# Shaping a minibinder against a four helix bundle protein

A phenylalanine stood out from one helix of the target, a four helix bundle protein from Bacteroidota, offering its aromatic ring in a site that also held leucines, lysines and glutamates. The binder was a 64-residue miniprotein. Every structure described here, and every gain, loss or lack of change, was computed rather than measured.

Target sequence: MASFTELETWKQARKIRINASRLAKSFPQEEKFRLGDQLVRCSRSIGNNIAEGHGRFHYQDNVRFCVIARGSLSETLDQMIIAKDENLITDDVFNAFQADYDQCMKLLNGYILFIKKKKNNELD

Starting binder: MARRYSDAEMMYVYYLLSAAQAEGDEDAYRRLKAIIARHEASGGILSEEDIEAIRALARRLESR

Modelled complex:
């Protein structure tokens, strides 16, 4: 049985989560419980929602969780923009994240389209 | 003939990647990943060979 851990979009979300956690640990102590905590939470939510959707019986539920994951991915970018604006990360770190973000969004949108097409075929 | 592959056209390629994985088609999966990598490396350009491969893989994966 195929596991959610084999999904490319989940693997990319995992990469983002790991990098976000490492960056949050580097923040000044006063930011760890503010921006750092938010960054860790929203970045974890991406993969969590992909995994939960994959475990759902109905394709419609899977789509709904993947849409939530897409929102969390956008929120993670917002937190990274804040981190850059506050000089907590370098431009190079931000640009690397931007590339990872772009890839994750493309993989996630492709996966959502796939589920939607499977849903339509099953309902007929 | 090599040409720029739009965001909308690439969405379809990412869809095919998900379909290849769901079918367990390792050959299609590897070929689609390589096409995505070449598109990224070229700044959005795919060769005629890659475009033909996408069409052939689409037919194979969507026949199920």
């Amino acid at each position: 049985m195929a596991s959610f851990t084999e999904l490319e979009t989940w693997k990319q979300a995992r990469k983002i989560r790991i990098n976000a956690s490492r960056l949050a640990k580097s923040f000044p102590q006063e930011e760890k419980f503010r921006l750092g905590d938010q960054l860790v939470r929203c970045s974890r939510s991406i993969g969590n929602n992909i995994a939960e959707g994959h475990g759902r019986f109905h394709y419609q539920d899977n789509v709904r969780f993947c849409v939530i994951a897409r929102g969390s991915l956008s929120e993670t970018l917002d937190q990274m923009i804040i981190a850059k604006d506050e000089n907590l990360i370098t431009d190079d770190v931000f640009n690397a994240f931007q590339a990872d973000y772009d890839q994750c969004m493309k993989l996630l949108n492709g996966y959502i389209l796939f589920i939607k097409k499977k849903k339509n075929n099953e309902l007929d | 003939m090599a040409r720029r592959y739009s965001d909308a056209e690439m969405m379809y390629v990412y869809y095919l990647l998900s379909a290849a994985q769901a079918e367990g088609d390792e050959d299609a999966y590897r070929r689609l990943k390589a096409i995505i990598a070449r598109h990224e490396a070229s700044g959005g350009i795919l060769s005629e060979e890659d475009i033909e491969a996408i069409r052939a893989l689409a037919r194979r994966l969507e026949s199920r």

The binder's first helix lay along the target, with Tyr15, Ser18, Ala19 and Ala22 gathered around that phenylalanine, Phe114. Its second helix reached target Glu8. Each mutant was compared with its parent, the best design up to that point.

## 1. Tyrosine 15 to tryptophan and serine 18 to valine

Changing tyrosine 15 to tryptophan and serine 18 to valine gave a mutant that ranked lower. In the parent, Tyr15 rested against target Leu113, Phe114 and Lys117, and Ser18 against target Tyr111 and Phe114. The mutant could not be placed reliably. Both substitutions added bulk, so either may have crowded the ring.

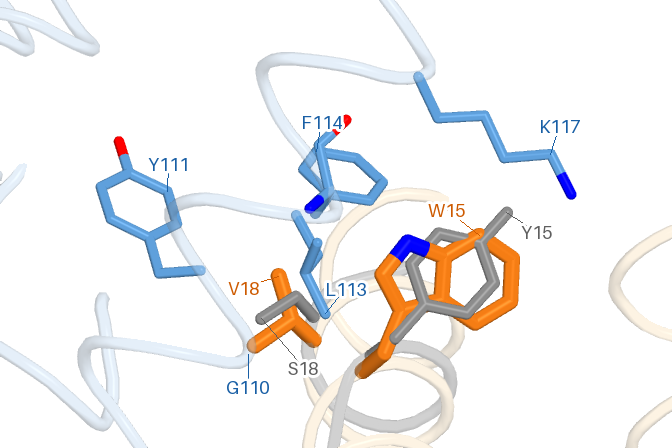
Tyrosine 15 to tryptophan and serine 18 to valine, with old side chains gray, new ones orange, and target residues, including Tyr111 and Phe114, blue. Each close-up shows one of several predicted models, with close polar atoms joined by dashes; the discussion ignores those that don't recur across predictions.

## 2. Methionine 11 to isoleucine

The substitution of methionine 11 to isoleucine strengthened predicted binding, and this mutant became the parent. Both side chains leaned on target Asn109 from the first helix, so the contacts did not explain the gain. Isoleucine is less flexible and may have lost less freedom on binding.

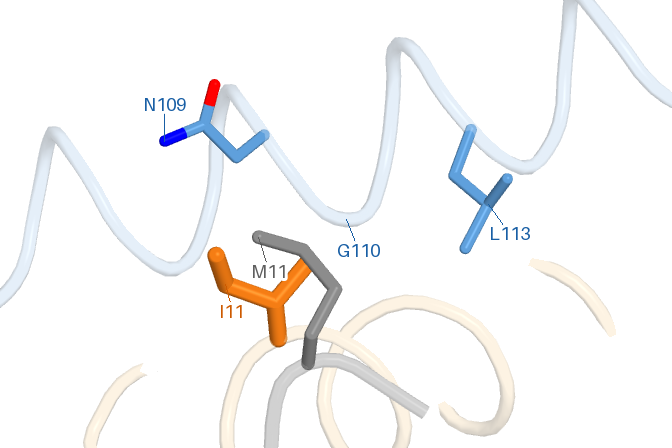
Methionine 11 to isoleucine, beside target Asn109, Gly110 and Leu113.

## 3. Lysine 33 to histidine

Changing lysine 33 to histidine left the ranking about the same, and the parent was retained. On the second helix, Lys33 formed a salt bridge with target Glu8, whereas histidine only grazed it. The ion pair therefore seemed dispensable, as those exposed to water often are.

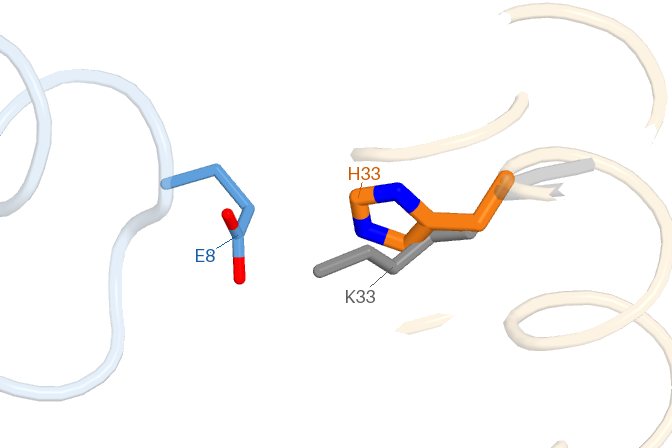
Lysine 33 to histidine, beside target Glu8.

## 4. Alanine 2 to serine

The alanine 2 to serine mutant was predicted to bind about as well as the parent and was not kept. Neither residue, in a loop at the start of the binder, made lasting contact with the target. Binder Asp7 came to rest on target Lys106, without evident benefit.

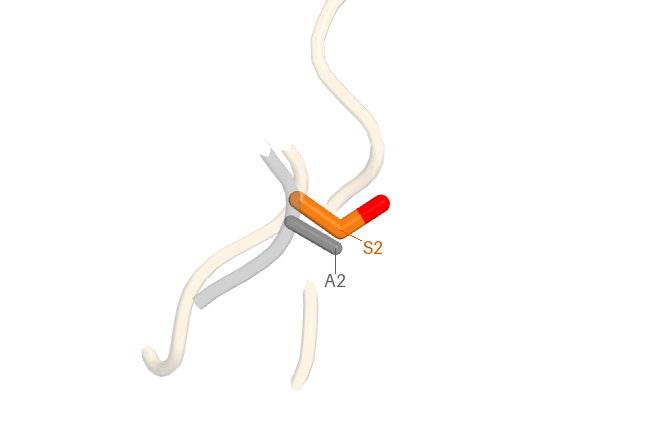
Alanine 2 to serine, with no target residue near enough to draw.

## 5. Tyrosine 15 to arginine and glutamate 23 to aspartate

Together, tyrosine 15 to arginine and glutamate 23 to aspartate made predicted binding far weaker. Binder Tyr15 had covered target Gly110, Leu113, Phe114 and Lys117, while Glu23, farther along the helix, merely brushed target Lys118. No dependable bound arrangement emerged. Putting a charge on that largely nonpolar patch was the likelier cause, although the substitutions were not separated.

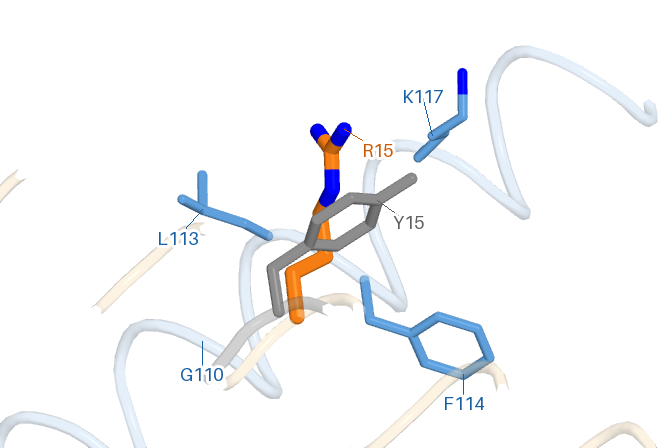
Tyrosine 15 to arginine, with target Gly110, Leu113, Phe114 and Lys117.

## 6. Tyrosine 14 to alanine and alanine 19 to serine

The mutant carrying tyrosine 14 to alanine and alanine 19 to serine ranked higher, and both substitutions were carried forward. Binder Tyr14 had hydrogen-bonded to target Gln103 and lain against it, Lys106 and Leu107; alanine kept only Leu107. Ser19 met target Phe114, as Ala19 had.

Elsewhere, binder Asp7 and Lys33 settled against target Lys106 and Glu8 respectively, and binder Glu40 approached the like charge of target Asp100. A smaller residue at position 14 may have let the helices seat better, though the credit belonged to the pair. Giving up a hydrogen bond had not prevented an improvement.

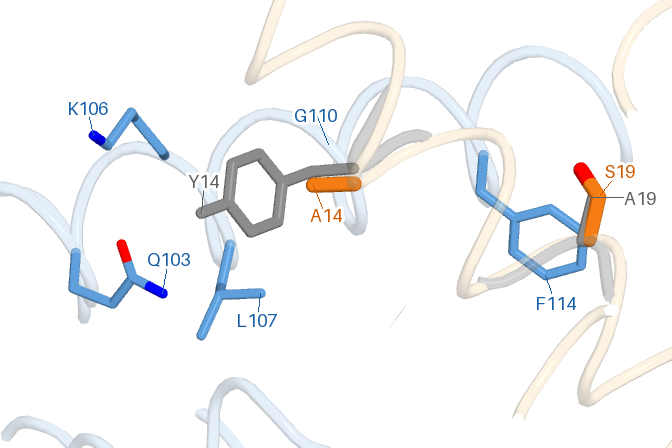
Tyrosine 14 to alanine and alanine 19 to serine, with target Gln103, Lys106, Leu107 and Phe114.

## 7. Serine 18 to aspartate and glutamate 40 to alanine

With serine 18 changed to aspartate and glutamate 40 to alanine, the design was far less likely to bind, by the model. Binder Ser18 had touched target Phe114, and Glu40, on the second helix, had touched target Gln103. The mutant's position on the target was uncertain. Stripping water from a carboxylate beside an aromatic ring is costly, but the loss of Glu40 may also have mattered.

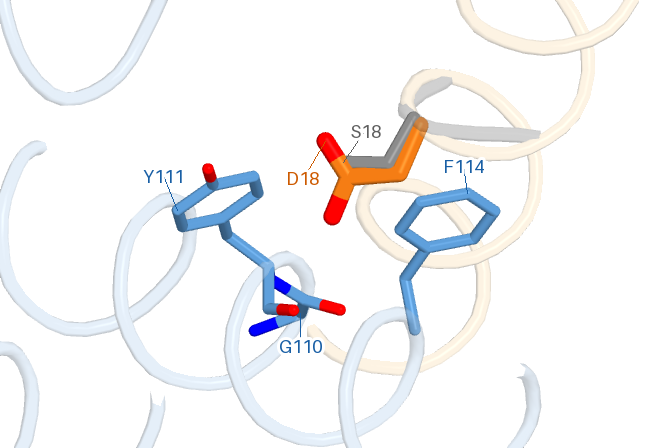
Serine 18 to aspartate, with the mutant overlaid on the parent's pose near target Gly110, Tyr111 and Phe114.

## 8. Serine 19 to threonine

The substitution of serine 19 to threonine was expected to leave affinity essentially unchanged, and serine stayed. Both residues lay against target Phe114, suggesting that there was room for an extra methyl group but little to gain from it.

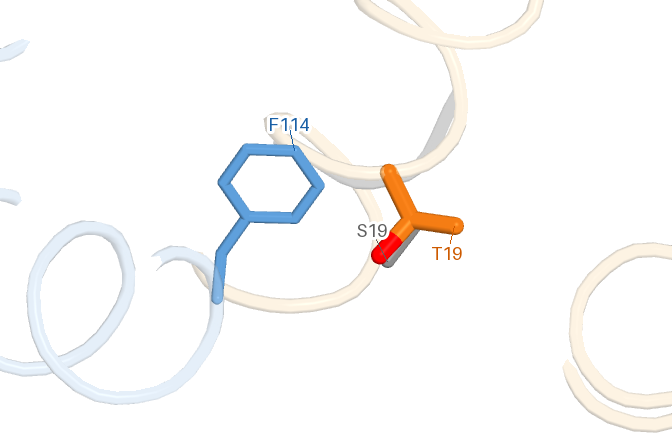
Serine 19 to threonine, beside target Phe114.

## 9. Alanine 22 to serine

Changing alanine 22 to serine produced a mutant that was predicted to bind better and became the parent. This first-helix position touched target Phe114 before and after, so no new contact accounted for the result. A small polar group may have suited the edge of the interface.

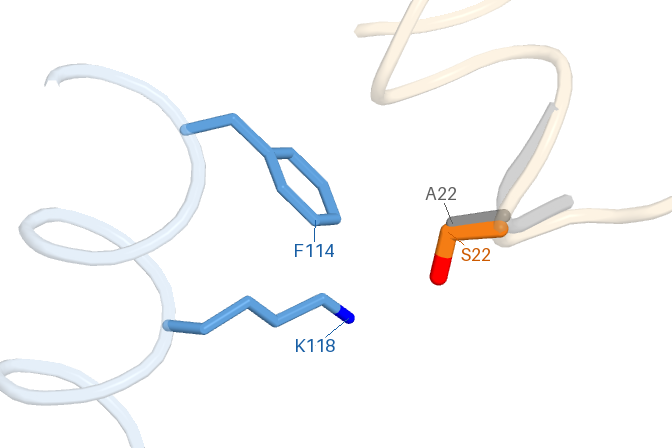
Alanine 22 to serine, with target Phe114 and Lys118.

## 10. Glutamate 40 to tyrosine

The glutamate 40 to tyrosine mutant ranked far lower. Its contacts looked attractive and did not explain why: tyrosine kept the contact with target Gln103, added target Ala99, and replaced the like-charge approach to target Asp100 with a hydrogen bond. Local chemistry was a poor guide to the whole complex here.

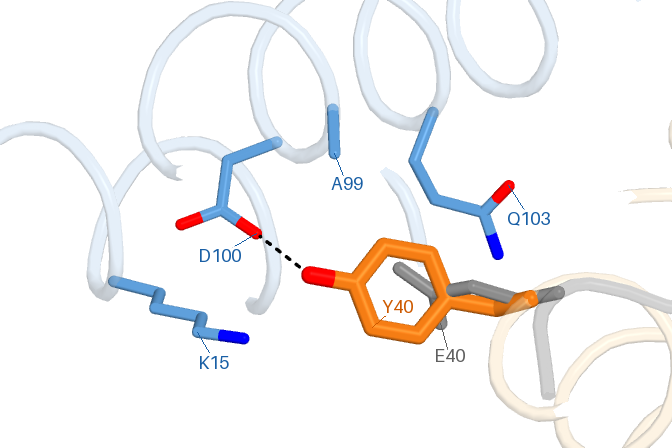
Glutamate 40 to tyrosine, with target Ala99, Asp100 and Gln103.

## 11. Isoleucine 11 to tryptophan

Enlarging isoleucine 11 to tryptophan was expected to reduce affinity greatly. Both residues met target Lys106 and Asn109. However, binder Asp7 lost its packing and salt bridge with Lys106, and binder Glu40 came away from target Gln103. The large indole may have propped the surfaces apart.

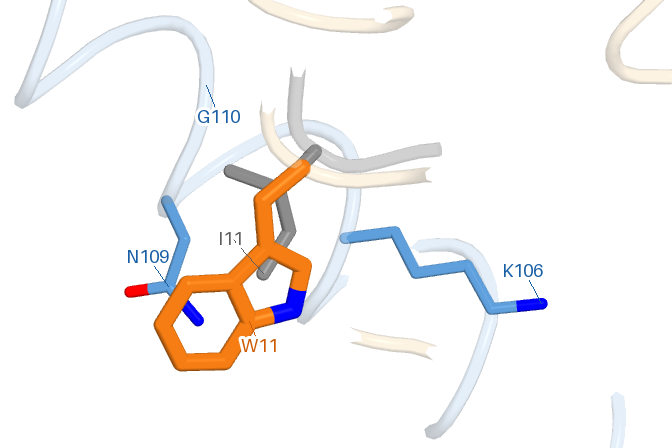
Isoleucine 11 to tryptophan, with target Lys106, Asn109 and Gly110.

## 12. Alanine 14 to tyrosine and serine 19 to valine

When alanine 14 was changed to tyrosine and serine 19 to valine, predicted binding was much weaker. Tyr14 reached target Lys106 as well as Leu107, without its former hydrogen bond, and Val19 stayed on target Phe114. Binder Glu40 left target Gln103 and Asp100, and binder Lys33 no longer neighbored target Lys11. Added bulk at either position may have shifted the second helix, at a cost that outweighed separating two pairs of like charges.

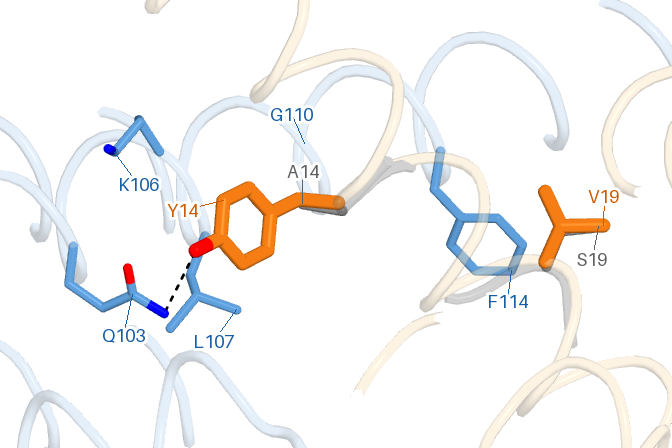
Alanine 14 to tyrosine and serine 19 to valine, with target Gln103, Lys106, Leu107 and Phe114.

## 13. Lysine 33 to glutamate

The charge reversal of lysine 33 to glutamate gave a mutant predicted to bind far worse. Lysine had formed a salt bridge with target Glu8; glutamate held no stable contact, and the binder sat differently. Since histidine had been tolerated in an earlier parent, repulsion from Glu8 was a more plausible cause than the missing bridge alone.

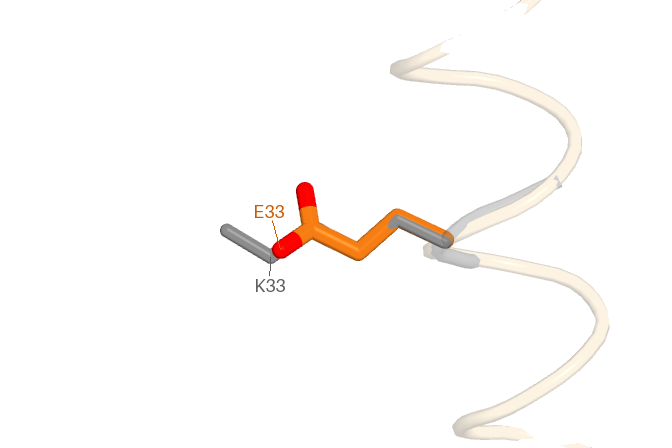
Lysine 33 to glutamate, with the parent overlaid on the new pose and no target residue near enough to draw.

## 14. Isoleucine 11 to asparagine and isoleucine 36 to asparagine

Changing both isoleucine 11 and isoleucine 36 to asparagine lowered the ranking sharply. Asn11 kept target Asn109 but lost Lys106, while position 36, on the second helix, only skimmed the target near Gln103 in either form. Binder Asp7 parted from target Lys106, and binder Glu40 from Gln103. Nonpolar packing at one or both positions may have supported these neighbors.

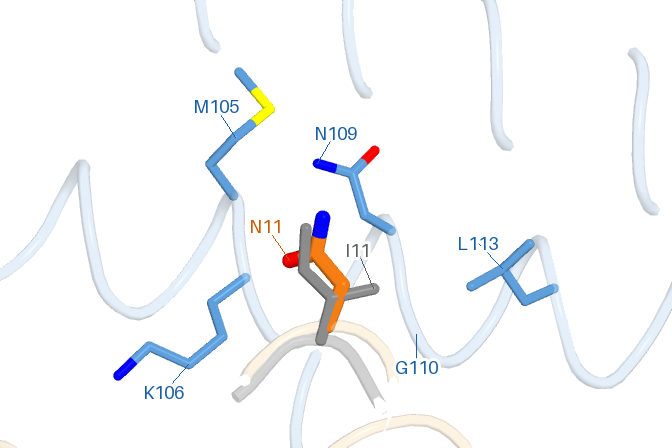
Isoleucine 11 to asparagine, with target residues including Lys106, Asn109 and Leu113.

## 15. Leucine 17 to lysine

The leucine 17 to lysine mutant was, by the model, much less likely to bind. Leu17, on the first helix, had rested against target Glu8. Although lysine offered a complementary charge, no convincing complex resulted. Leucine probably supplied nonpolar packing, for which even a glutamate's carbon chain can be a partner.

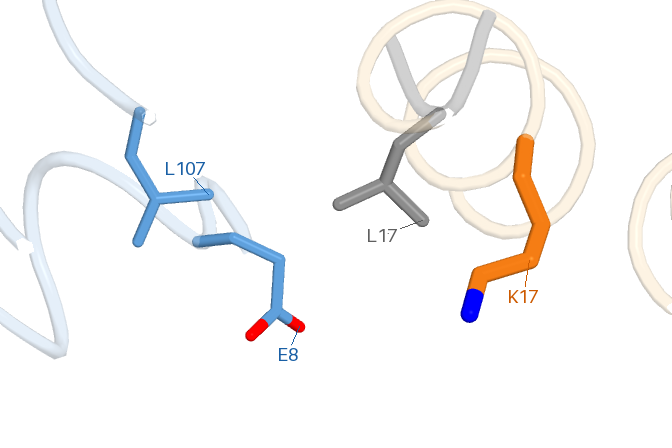
Leucine 17 to lysine, with target Glu8 and Leu107.

## 16. Alanine 14 to asparagine

The substitution of alanine 14 to asparagine greatly weakened predicted binding. Asparagine touched target Lys106 in addition to Leu107, as tyrosine had. Because it was made alone, this substitution gave the clearest support for the inference that position 14 favored a very small side chain.

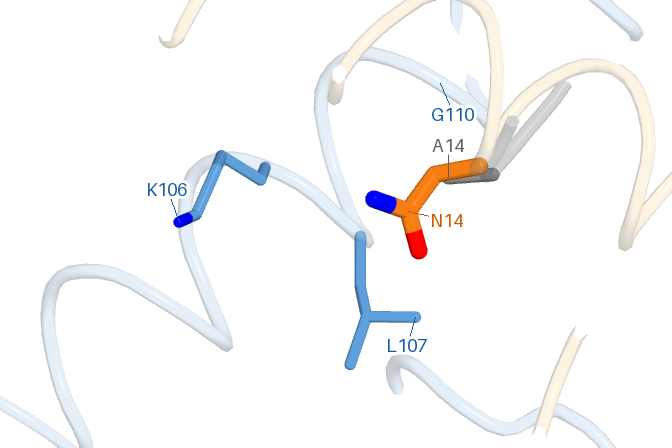
Alanine 14 to asparagine, with target Lys106, Leu107 and Gly110.

## 17. Glutamine 21 to arginine

With glutamine 21 changed to arginine, the design ranked far below the parent. From the first helix, Gln21 had hydrogen-bonded to the backbone of target Glu6. Arginine found no lasting partner, and the binder took up another position. A backbone group has little freedom to adjust, so the longer side chain may have been unable to reproduce the geometry.

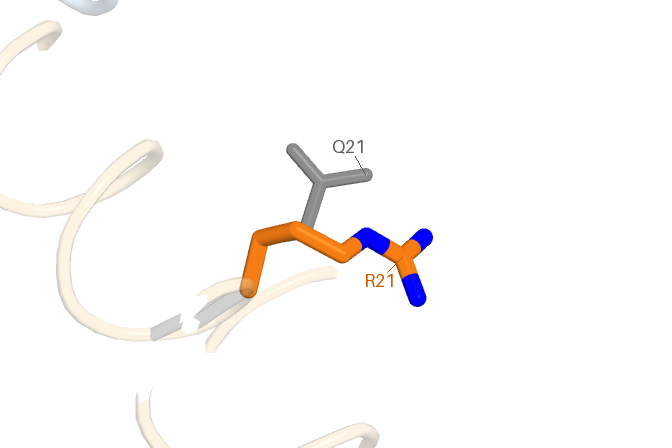
Glutamine 21 to arginine, with the parent overlaid on the new pose and no target residue within drawing range.

## 18. Tyrosine 15 to aspartate and serine 19 to arginine

Combining tyrosine 15 to aspartate with serine 19 to arginine was expected to reduce affinity severely. Both original residues had lain against target Phe114, and the mutant had no well-defined placement. Losing the tyrosine ring, or bringing either charge to this nonpolar patch, could have been responsible.

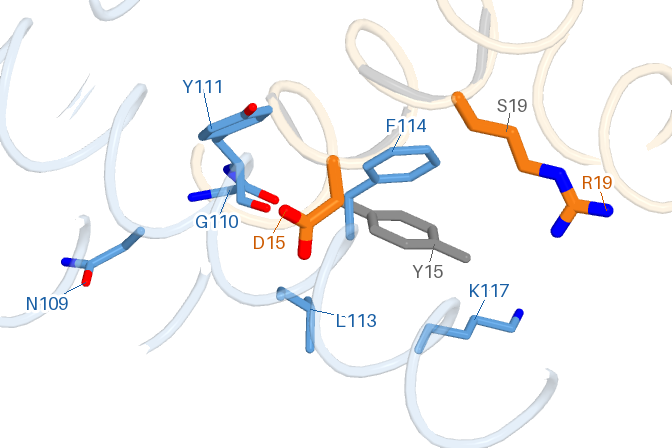
Tyrosine 15 to aspartate and serine 19 to arginine, overlaid on the parent's pose near target Leu113, Phe114 and Lys117.

## 19. Tyrosine 29 to alanine and glutamate 40 to proline

The mutant with tyrosine 29 to alanine and glutamate 40 to proline was predicted to bind much worse. Tyr29 had both lain against and hydrogen-bonded to target Glu8; alanine did neither. Pro40 only brushed target Ala99 and Gln103, though binder Ile36 gained a contact with target Leu107. The lost hold on Glu8 may have been to blame, as may proline's tendency to disrupt a helix, here the second.

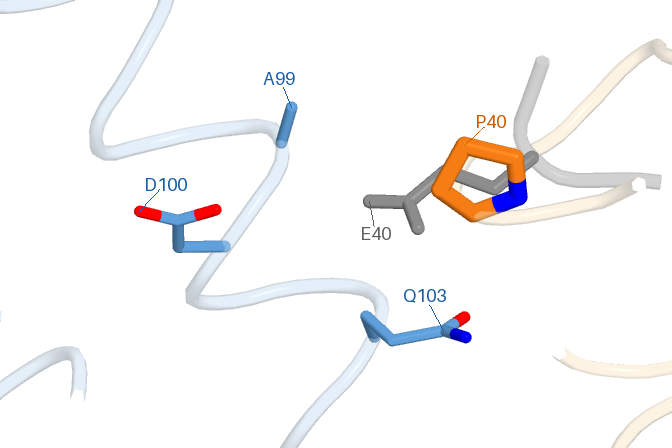
Glutamate 40 to proline, with target Ala99, Asp100 and Gln103.

## What the target favored

The best design was mutant 9, which ranked far higher than the start. It carried methionine 11 to isoleucine, tyrosine 14 to alanine, alanine 19 to serine and alanine 22 to serine, and its interface was predicted with confidence.

Final binder: MARRYSDAEMIYVAYLLSSAQSEGDEDAYRRLKAIIARHEASGGILSEEDIEAIRALARRLESR

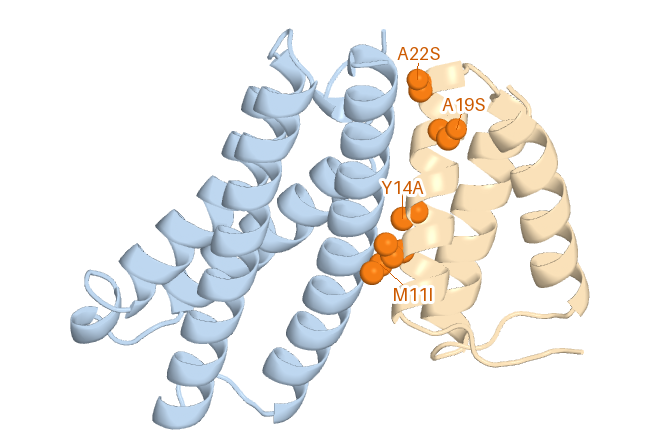
The final complex, with the target pale blue, the binder pale orange, and side chains that differ from the start as orange spheres.

The predictions favored a first helix that surrounded target Phe114 with Tyr15 and small, uncharged residues: serine at positions 18 and 22, and serine or threonine at 19. Along the same helix they preferred a compact nonpolar Ile11 against target Lys106 and Asn109, a minimal Ala14 against target Leu107, Leu17 against target Glu8, and Gln21 bonded to the target backbone. Binder Asp7 added a salt bridge to Lys106. On the second helix, the best design held Glu8 with Tyr29 and Lys33, where histidine was also tolerated, and kept Glu40 on target Gln103 despite the nearby like charge.

The predictions disfavored extra bulk at binder positions 11, 14 and 40, a positive charge at 17 or 21, and a negative charge at 33. Charges around Phe114 also fared badly, though they were tried only in double mutants. Overall, a close fit of modest side chains appeared to count for more than additional contacts.